# Mutating a nanobody against a cyanobacterial DUF4440 protein

The target was a DUF4440 domain-containing protein from Cyanobacteriota, possibly just one domain of it. The site combined a helix, a hydrophobic patch on neighbouring strands, and the surrounding loops.

Target sequence: MNSVMIETIRNFSKRWNEMSATKNLSGMVALYATDTLWLPPNDARSIGTIAVRETYERLFQAQNISLVHTTDNIMVSKLGDMATEIGAYELSMDTPQGEFKDKGKYFFLLIKVDGEWKIAADMFNSDKPVLEQRS

Starting nanobody, numbered sequentially rather than by an antibody scheme: EVQLQESGGGLVQAGGSLRLSCAASGRTDSIKFVGWFRQAPGKEREFVAEILFTFNVPYYADSVKGRFTISRDNAKNTVYLQMNSLKPEDTAVYYCAAKLLGAKGYSYWGQGTQVTVSS

Backbone model:
């Protein structure tokens, strides 16, 4: 296990949280590979950074928005050119109807692009159960 | 192509409730937002609420604060607008609309459903 490489991925995760905390849209999008896979729950996948940008642009407009990642596990490939990160997210914001909250888990596939780590795939889903409606 | 069909409009007394539905069909896989807009006679169309499909995050106009709730049923490709504590000034034609990934704005619109709130 390469402890220097794991610490590098931990620093990447800190940068992700910093972009979120400062609502830095351009900095957040820059952490994603140009052909990243956006893999939300119960929805079609998207390729590229447009979905990333549009999602965080809207989220960062919310009052008192907080979206935080907590890293649980990091694995790095033998060659040091790929990594995975698994963790938990917590999302909260104020709405006119009261506080909106969500929490769940995320999976990052990370790759090196020109010497920099980038998110090649971002899969996530809420811990909340799915509710069905009957008509 | 995306088709949207509103339902649930009608006549209701002030203080009452209505639930609007927006059923989406066609090529819905690129939809990233669904919104509700309304237009009263002689006025411009105004934003009411929208839901970001990622995280199902709701957003509301200040005029409907605390009274309207937007929600989504992924299994039915349907977005709802629950309207409570209705006021005569809520009287309008309500339209649902969809914004696709990469679009500059809302490109697909329903035909509208009339909501009339009597005093």
């Amino acid at each position: 296990m390469n402890s220097v490489m794991i610490e590098t991925i931990r620093n990447f995760s800190k940068r992700w949280n910093e972009m979120s905390a400062t609502k830095n849209l351009s900095g957040m999008v820059a952490l994603y590979a140009t052909d990243t896979l956006w893999l939300p729950p119960n929805d079609a996948r998207s390729i590229g950074t447009i979905a990333v940008r549009e999602t965080y642009e809207r989220l960062f407009q919310a009052q008192n928005i907080s979206l935080v990642h907590t890293t649980d596990n990091i694995m790095v490939s033998k060659l040091g050119d790929m990594a995975t990160e698994i963790g938990a997210y917590e999302l909260s914001m104020d709405t006119p109807q009261g506080e909106f909250k969500d929490k769940g888990k995320y999976f990052f596939l990370l790759i090196k692009v020109d010497g920099e780590w980038k998110i090649a795939a971002d899969m996530f889903n809420s811990d909340k159960p799915v509710l069905e409606q009957r008509s | 192509e995306v088709q949207l069909q509103e339902s649930g409009g009608g006549l209701v007394q002030a203080g009452g409730s209505l639930r609007l539905s927006c059923a989406a069909s066609g090529r819905t896989d690129s939809i990233k937002f669904v919104g509700w807009f309304r237009q009263a006679p002689g006025k411009e169309r105004e934003f009411v609420a929208e839901i970001l499909f990622t995280f199902n995050v709701p957003y509301y106009a200040d005029s409907v604060k605390g009274r309207f709730t937007i929600s989504r049923d992924n299994a039915k490709n349907t977005v709802y607008l629950q309207m409570n504590s209705l006021k005569p000034e809520d009287t309008a034609v309500y339209y649902c609309a969809a914004k696709l990934l990469g679009a500059k704005g809302y490109s697909y619109w329903g035909q509208g459903t009339q909501v009339t709130v009597s005093s």

All structures and binding effects were model predictions, and experiments could disagree. Every mutation was made in the binder, on the running best.

## CDR3 and CDR2 around the target helix

Trial 1 combined Pro58 to Met and Leu101 to Val. The proline had rested on target Phe100, and the leucine on target Ile50 and Ala51. The variant was predicted to bind far less tightly than the starting design, with no reliable pose. A loosened CDR2 or a shorter reach from CDR3 could have been responsible.

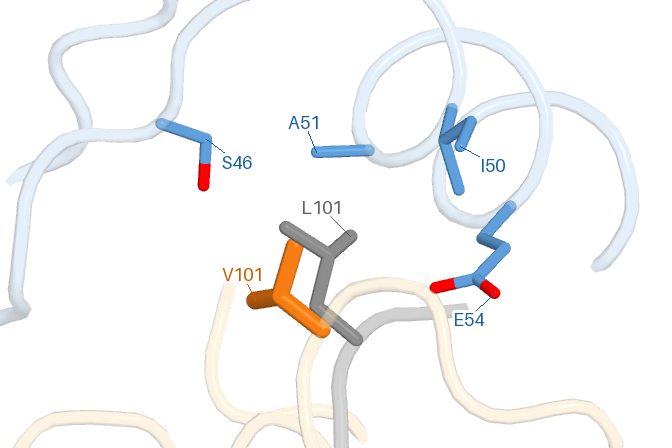
Leu101 to Val near target Ile50, Ala51 and Glu54, with the old side chain gray, the new one orange and target residues blue. In every panel, a dashed line is a polar contact in that particular model; some don't hold up in repeat predictions, and the text doesn't count them.

Trial 2 changed only Leu101 to Asp, again replacing the partner of target Ile50 and Ala51. Next to the running best, predicted binding was much worse, and the pose was uncertain. A carboxylate probably suited this nonpolar spot poorly, especially near target Glu54.

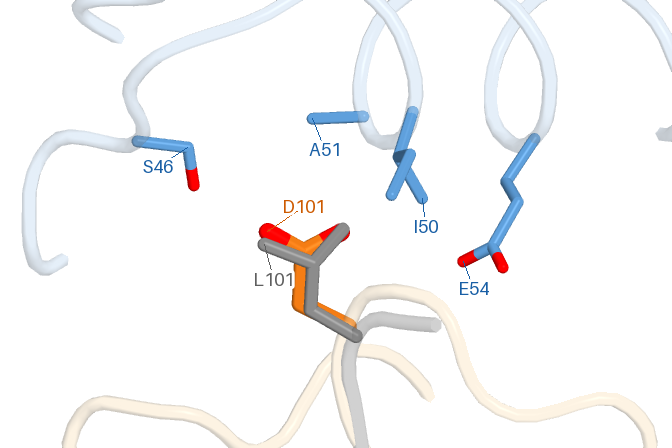
Leu101 to Asp, overlaid on the earlier design's pose, near target Ile50, Ala51 and Glu54.

Trial 3 took Phe55 to Tyr in CDR2, where the ring had lain against target Leu59, Tyr89, Leu91 and Phe124. This made the binder less potent in the model. Tyrosine kept the same partners, so contacts did not explain the loss. Its hydroxyl may have been awkward to bury in this version of the interface.

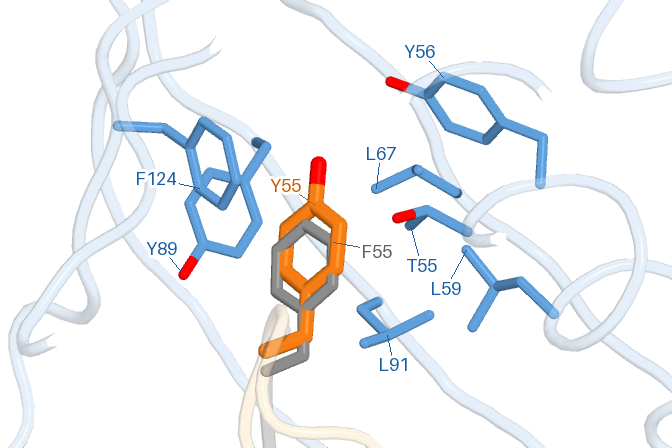
Phe55 to Tyr among target Leu59, Tyr89, Leu91 and Phe124.

Trial 4 was Leu100 to His, at a CDR3 residue that had only grazed target Glu54. The predicted outcome was a large loss of affinity, without a dependable pose. So light a contact could hardly explain that, and the leucine may instead have supported its own loop.

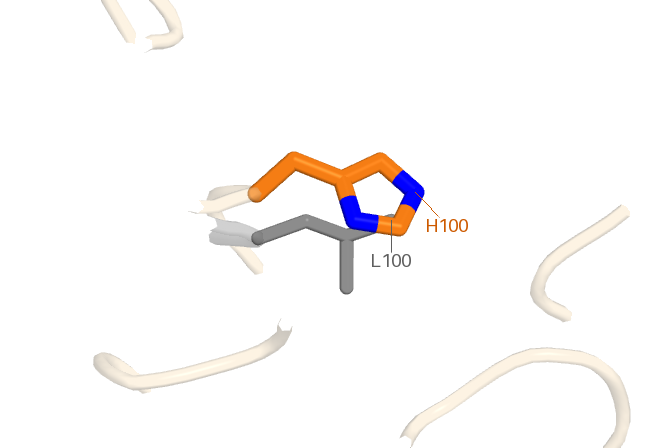
Leu100 to His, with no target residue close enough to draw.

Trial 5 combined Ile31 to Tyr, Phe33 to Tyr, Phe55 to Asn and Tyr59 to Glu. Ile31 had brushed target Asp43, and Phe55 had occupied the hydrophobic patch. Phe33 and Tyr59 had leaned on target Arg58, with Tyr59 also hydrogen bonding to its backbone. The modelled complex was far weaker than the running best and had no settled pose. Trading two interface rings for polar groups was a plausible cause, though no mutation was isolated.

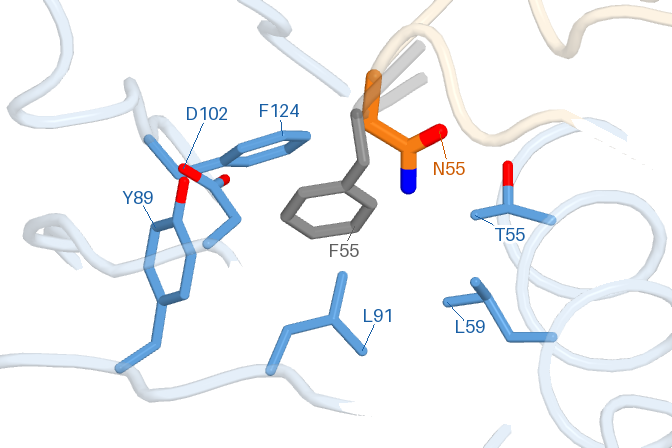
Phe55 to Asn, overlaid on the earlier design's pose, near target Leu59, Tyr89, Leu91 and Phe124.

## CDR1, CDR2 and the surface near target Arg58

Trial 6 changed Lys32 to Arg in CDR1, where lysine had lightly touched target Asp43, Ala44 and Ser46. The variant was predicted to bind better and became the running best. Arginine made only glancing contacts, with target Ala44, Arg45, Ser46 and Glu54. Its broader charged tip may have suited this polar edge, but the contacts offered no firm explanation.

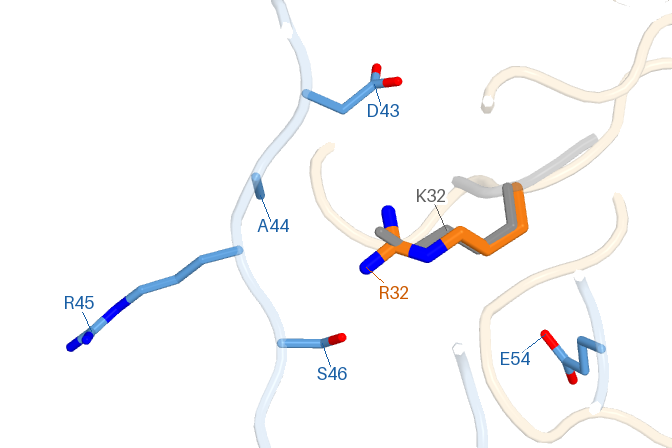
Lys32 to Arg beside target Asp43, Ala44, Arg45, Ser46 and Glu54.

Trial 7 took Thr54 to Pro, replacing a CDR2 residue that had sat against target Thr55 and Phe124. The mutation sharply reduced predicted potency, and no trustworthy pose emerged. Proline restricts the backbone and lacks a hydroxyl, which the loop may not have accommodated with the neighbours it then had.

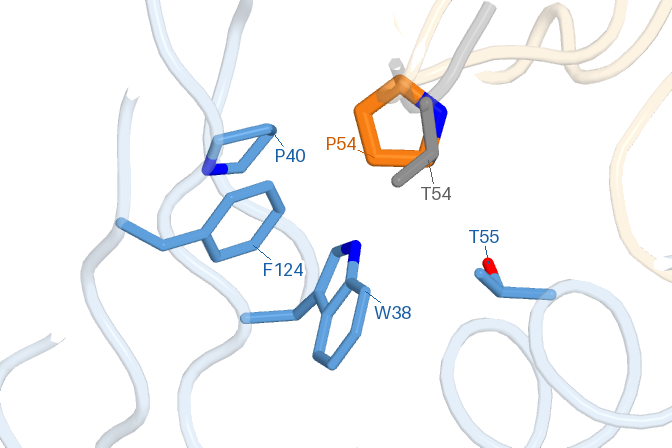
Thr54 to Pro near target Trp38, Pro40, Thr55 and Phe124.

Trial 8 paired Glu50 to Leu with Leu100 to Ser. Glu50 had formed a salt bridge with target Arg58, while Leu100 had skimmed target Glu54. The prediction was a steep drop in affinity, with the binder's placement unresolved. Leucine could not replace the charge pairing, but position 100 had already proved sensitive, so either mutation might have been responsible.

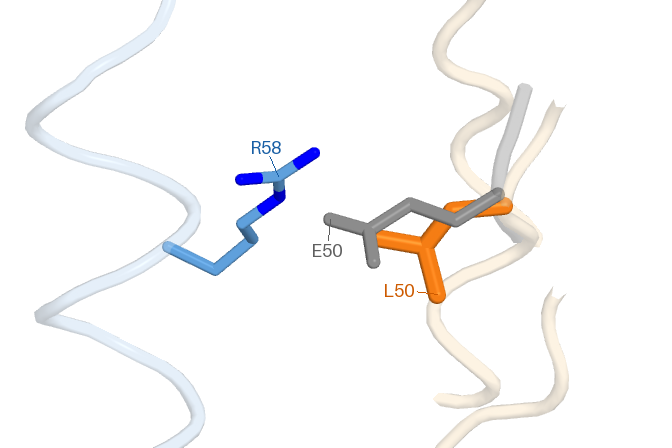
Glu50 to Leu beside target Arg58.

Trial 9 was Tyr59 to Phe. The tyrosine had contacted target Arg58 and Ala62 and hydrogen bonded to the backbone of the former. The computed complex was tighter, and Phe59 was carried forward. The hydrogen bond disappeared, but the ring kept both partners and added target Met93, while binder Leu52 reached target Thr55. Nonpolar packing apparently mattered more here than the hydroxyl.

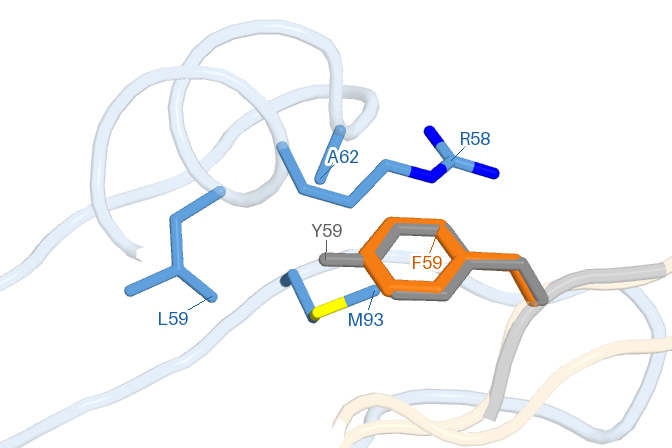
Tyr59 to Phe among target Arg58, Leu59, Ala62 and Met93.

## CDR2 and the hydrophobic patch

Trial 10 combined Thr54 to Tyr, Phe55 to Gly, Asn56 to Leu and Val57 to Met. Thr54 had by then touched target Trp38, Thr55 and Phe124, hydrogen bonding to the threonine, and Phe55 had filled the patch. Asn56 had grazed target Phe100, and Val57 had met target Leu59, Met93 and Phe100. Against the running best, modelled binding was far worse, with no credible pose. Glycine probably left the patch uncovered, although the whole turn had changed.

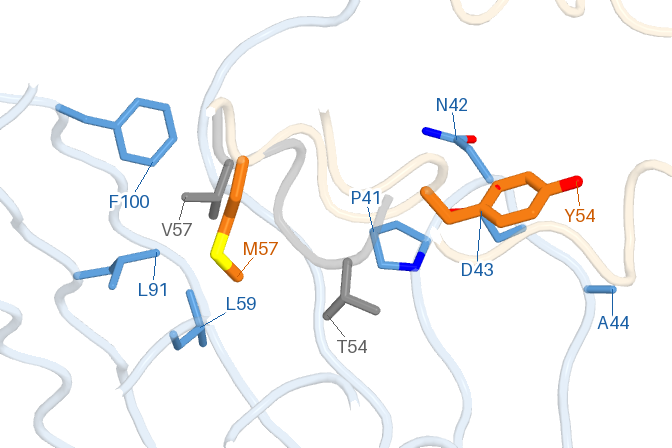
Thr54 to Tyr and Val57 to Met, overlaid on the earlier design's pose, with target Asn42, Asp43, Leu59, Leu91 and Phe100.

Trial 11 combined Phe53 to Tyr, Thr54 to Glu, Pro58 to Ile and Phe59 to Glu. Phe53 had lain on target Asp43, Thr54 on target Trp38, Thr55 and Phe124, Pro58 on target Phe100, and Phe59 on target Arg58, Ala62 and Met93. The set left the binder much less potent in the prediction, and its pose was doubtful. Putting two carboxylates against largely nonpolar surfaces was one likely cost.

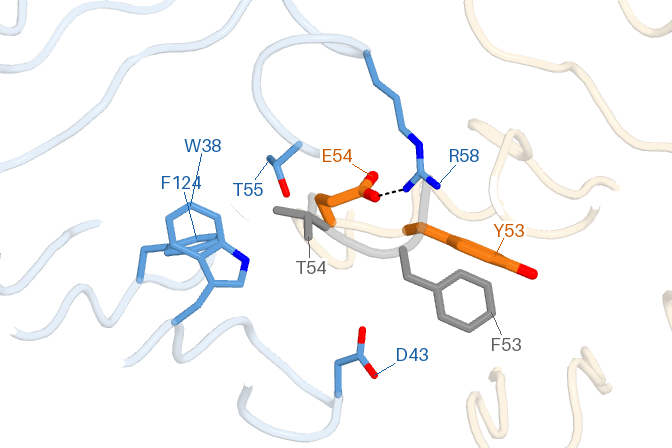
Thr54 to Glu and Phe53 to Tyr near target Trp38, Asp43, Thr55 and Phe124.

Trial 12 paired Phe33 to Ala with Phe55 to Tyr. The first ring had rested on target Arg58, the second on target Leu59, Tyr89, Leu91 and Phe124. The predicted outcome was a gain of affinity, and both mutations were kept. Ala33 made no lasting contact, binder Leu52 switched from target Thr55 to Arg58, and Tyr55 added target Leu67 to the old ring's partners. Since tyrosine alone had fared worse in trial 3, the smaller residue at 33 or the mutations kept since then may have let it seat differently.

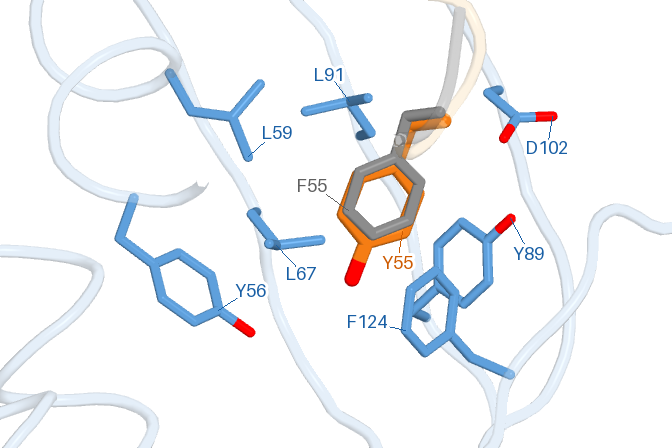
Phe55 to Tyr among target Leu59, Leu67, Tyr89, Leu91 and Phe124.

Trial 13 combined Asp29 to Leu, Glu50 to Trp, Tyr55 to Val and Asn56 to Ala. Asp29 had touched target Ala44, Glu50 had paired with target Arg58, Tyr55 had spanned the patch, and Asn56 had brushed target Phe100. The variant was expected to bind far less tightly than the running best, and no pose was convincing. Losing the salt bridge and the ring together probably outweighed any added hydrophobicity.

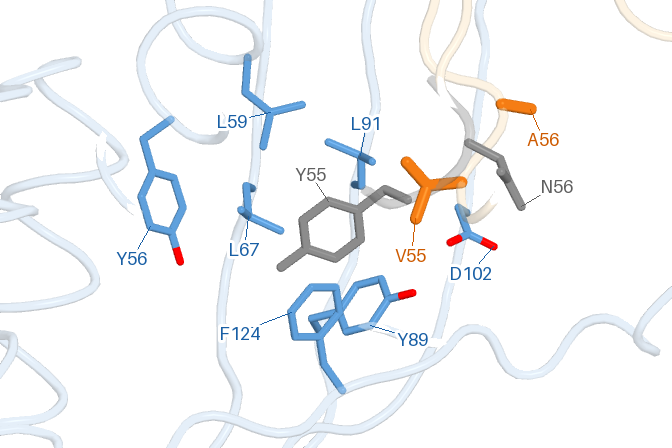
Tyr55 to Val and Asn56 to Ala, with target Leu59, Leu67, Tyr89, Leu91 and Phe124.

Trial 14 paired Tyr55 to His with Leu101 to Pro. Tyr55 had covered the patch, including target Leu59 and Leu67, and Leu101 had covered target Ile50 and Ala51. Next to the running best, computed binding was much worse. His55 hydrogen bonded to target Tyr89 but lost both of those leucines, and Pro101 merely grazed target Glu54. Binder Arg32 gained a hydrogen bond to target Ser46, while binder Val64 lost its backbone bond to target Gln97. The new polar contacts seemingly could not repay the lost packing.

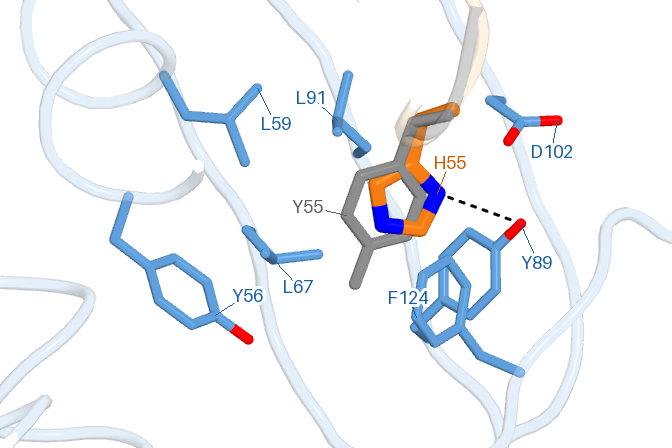
Tyr55 to His among target Leu59, Leu67, Tyr89, Leu91 and Phe124.

Trial 15 paired Glu50 to His with Tyr55 to Leu, replacing the partner of target Arg58 and the ring in the patch. Predicted potency fell heavily, and the pose could not be pinned down. Histidine offered no negative charge and leucine no flat aromatic face, so either could have contributed.

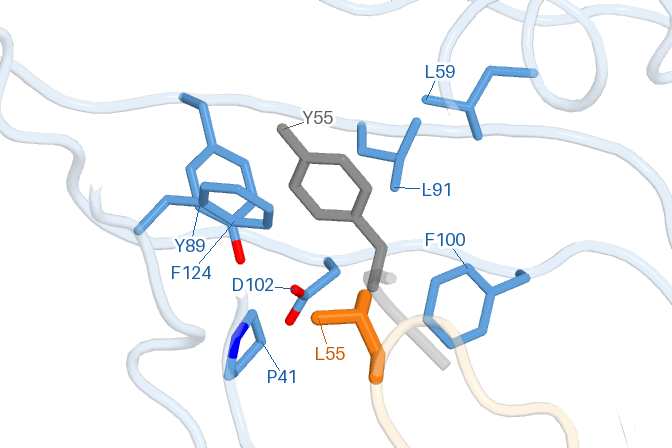
Tyr55 to Leu near target Leu59, Tyr89, Leu91 and Phe124.

Trial 16 combined Asp29 to Glu, Arg32 to Asn, Thr54 to Pro and Asn56 to Gln. Asp29 had touched target Ala44, and Arg32 had by then hydrogen bonded to that residue's backbone. Thr54 had contacted target Thr55 and Phe124, hydrogen bonding to the former, and Asn56 had skimmed target Phe100. The prediction was a gain of affinity, and all four were kept.

Asn32 now hydrogen bonded to target Thr55, Pro54 nestled against target Trp38, Thr55 and Phe124, and binder Tyr55 gained a hydrogen bond to target Tyr56. Glu29 and Gln56 made only faint contacts, while binder Phe53 lost target Asp43 and binder Leu101 lost target Ile50. Asn32 may have taken over the threonine's polar role, making room for the proline that had fared badly in trial 7, but no variant isolated this.

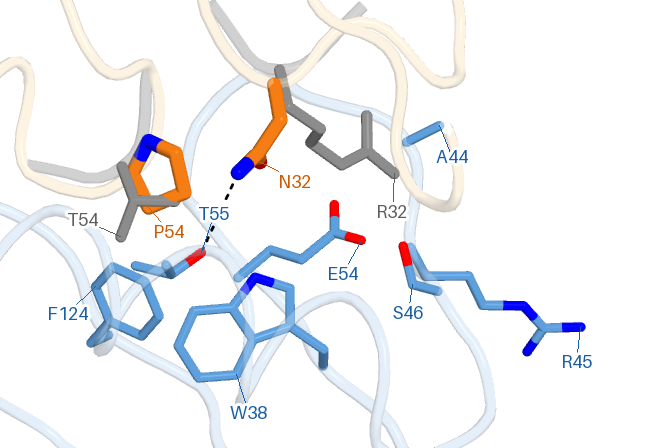
Thr54 to Pro and Arg32 to Asn near target Trp38, Ala44, Thr55 and Phe124.

## The whole interface

The trial 16 variant was the overall best, with a confidently modelled interface and far better predicted binding than the start. It carried Glu29, Asn32, Ala33, Pro54, Tyr55, Gln56 and Phe59.

Final sequence: EVQLQESGGGLVQAGGSLRLSCAASGRTESINAVGWFRQAPGKEREFVAEILFPYQVPFYADSVKGRFTISRDNAKNTVYLQMNSLKPEDTAVYYCAAKLLGAKGYSYWGQGTQVTVSS

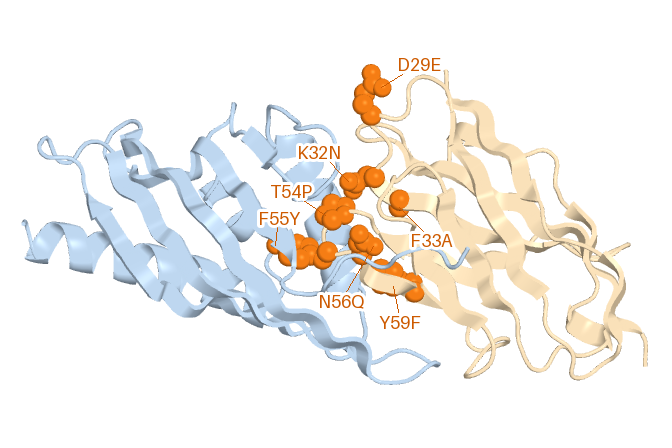
The final complex, with the target pale blue, the binder pale orange and side chains that differ from the start as orange spheres.

The predictions favored an interface built on CDR2: a large aromatic at binder position 55 against target Leu59, Leu67, Tyr89, Leu91 and Phe124, Phe at 59 reaching target Met93, and Glu at 50 paired with target Arg58. Binder Leu52, Val57 and Pro58 supplied further nonpolar packing, and a hydrogen bond to target Thr55 came from position 54 or 32. Although never mutated, the framework also contributed, with Val64 and Phe68 making backbone bonds to target Gln97 and Arg72 pairing with target Asp43.

In CDR3, the predictions favored keeping leucine at 100 and 101. They disfavored charges on nonpolar surfaces and, though only in combined mutations, losing Glu50 or putting a smaller residue at 55. Tyr55 and Pro54 were favored only in combination, so neither should be transplanted alone.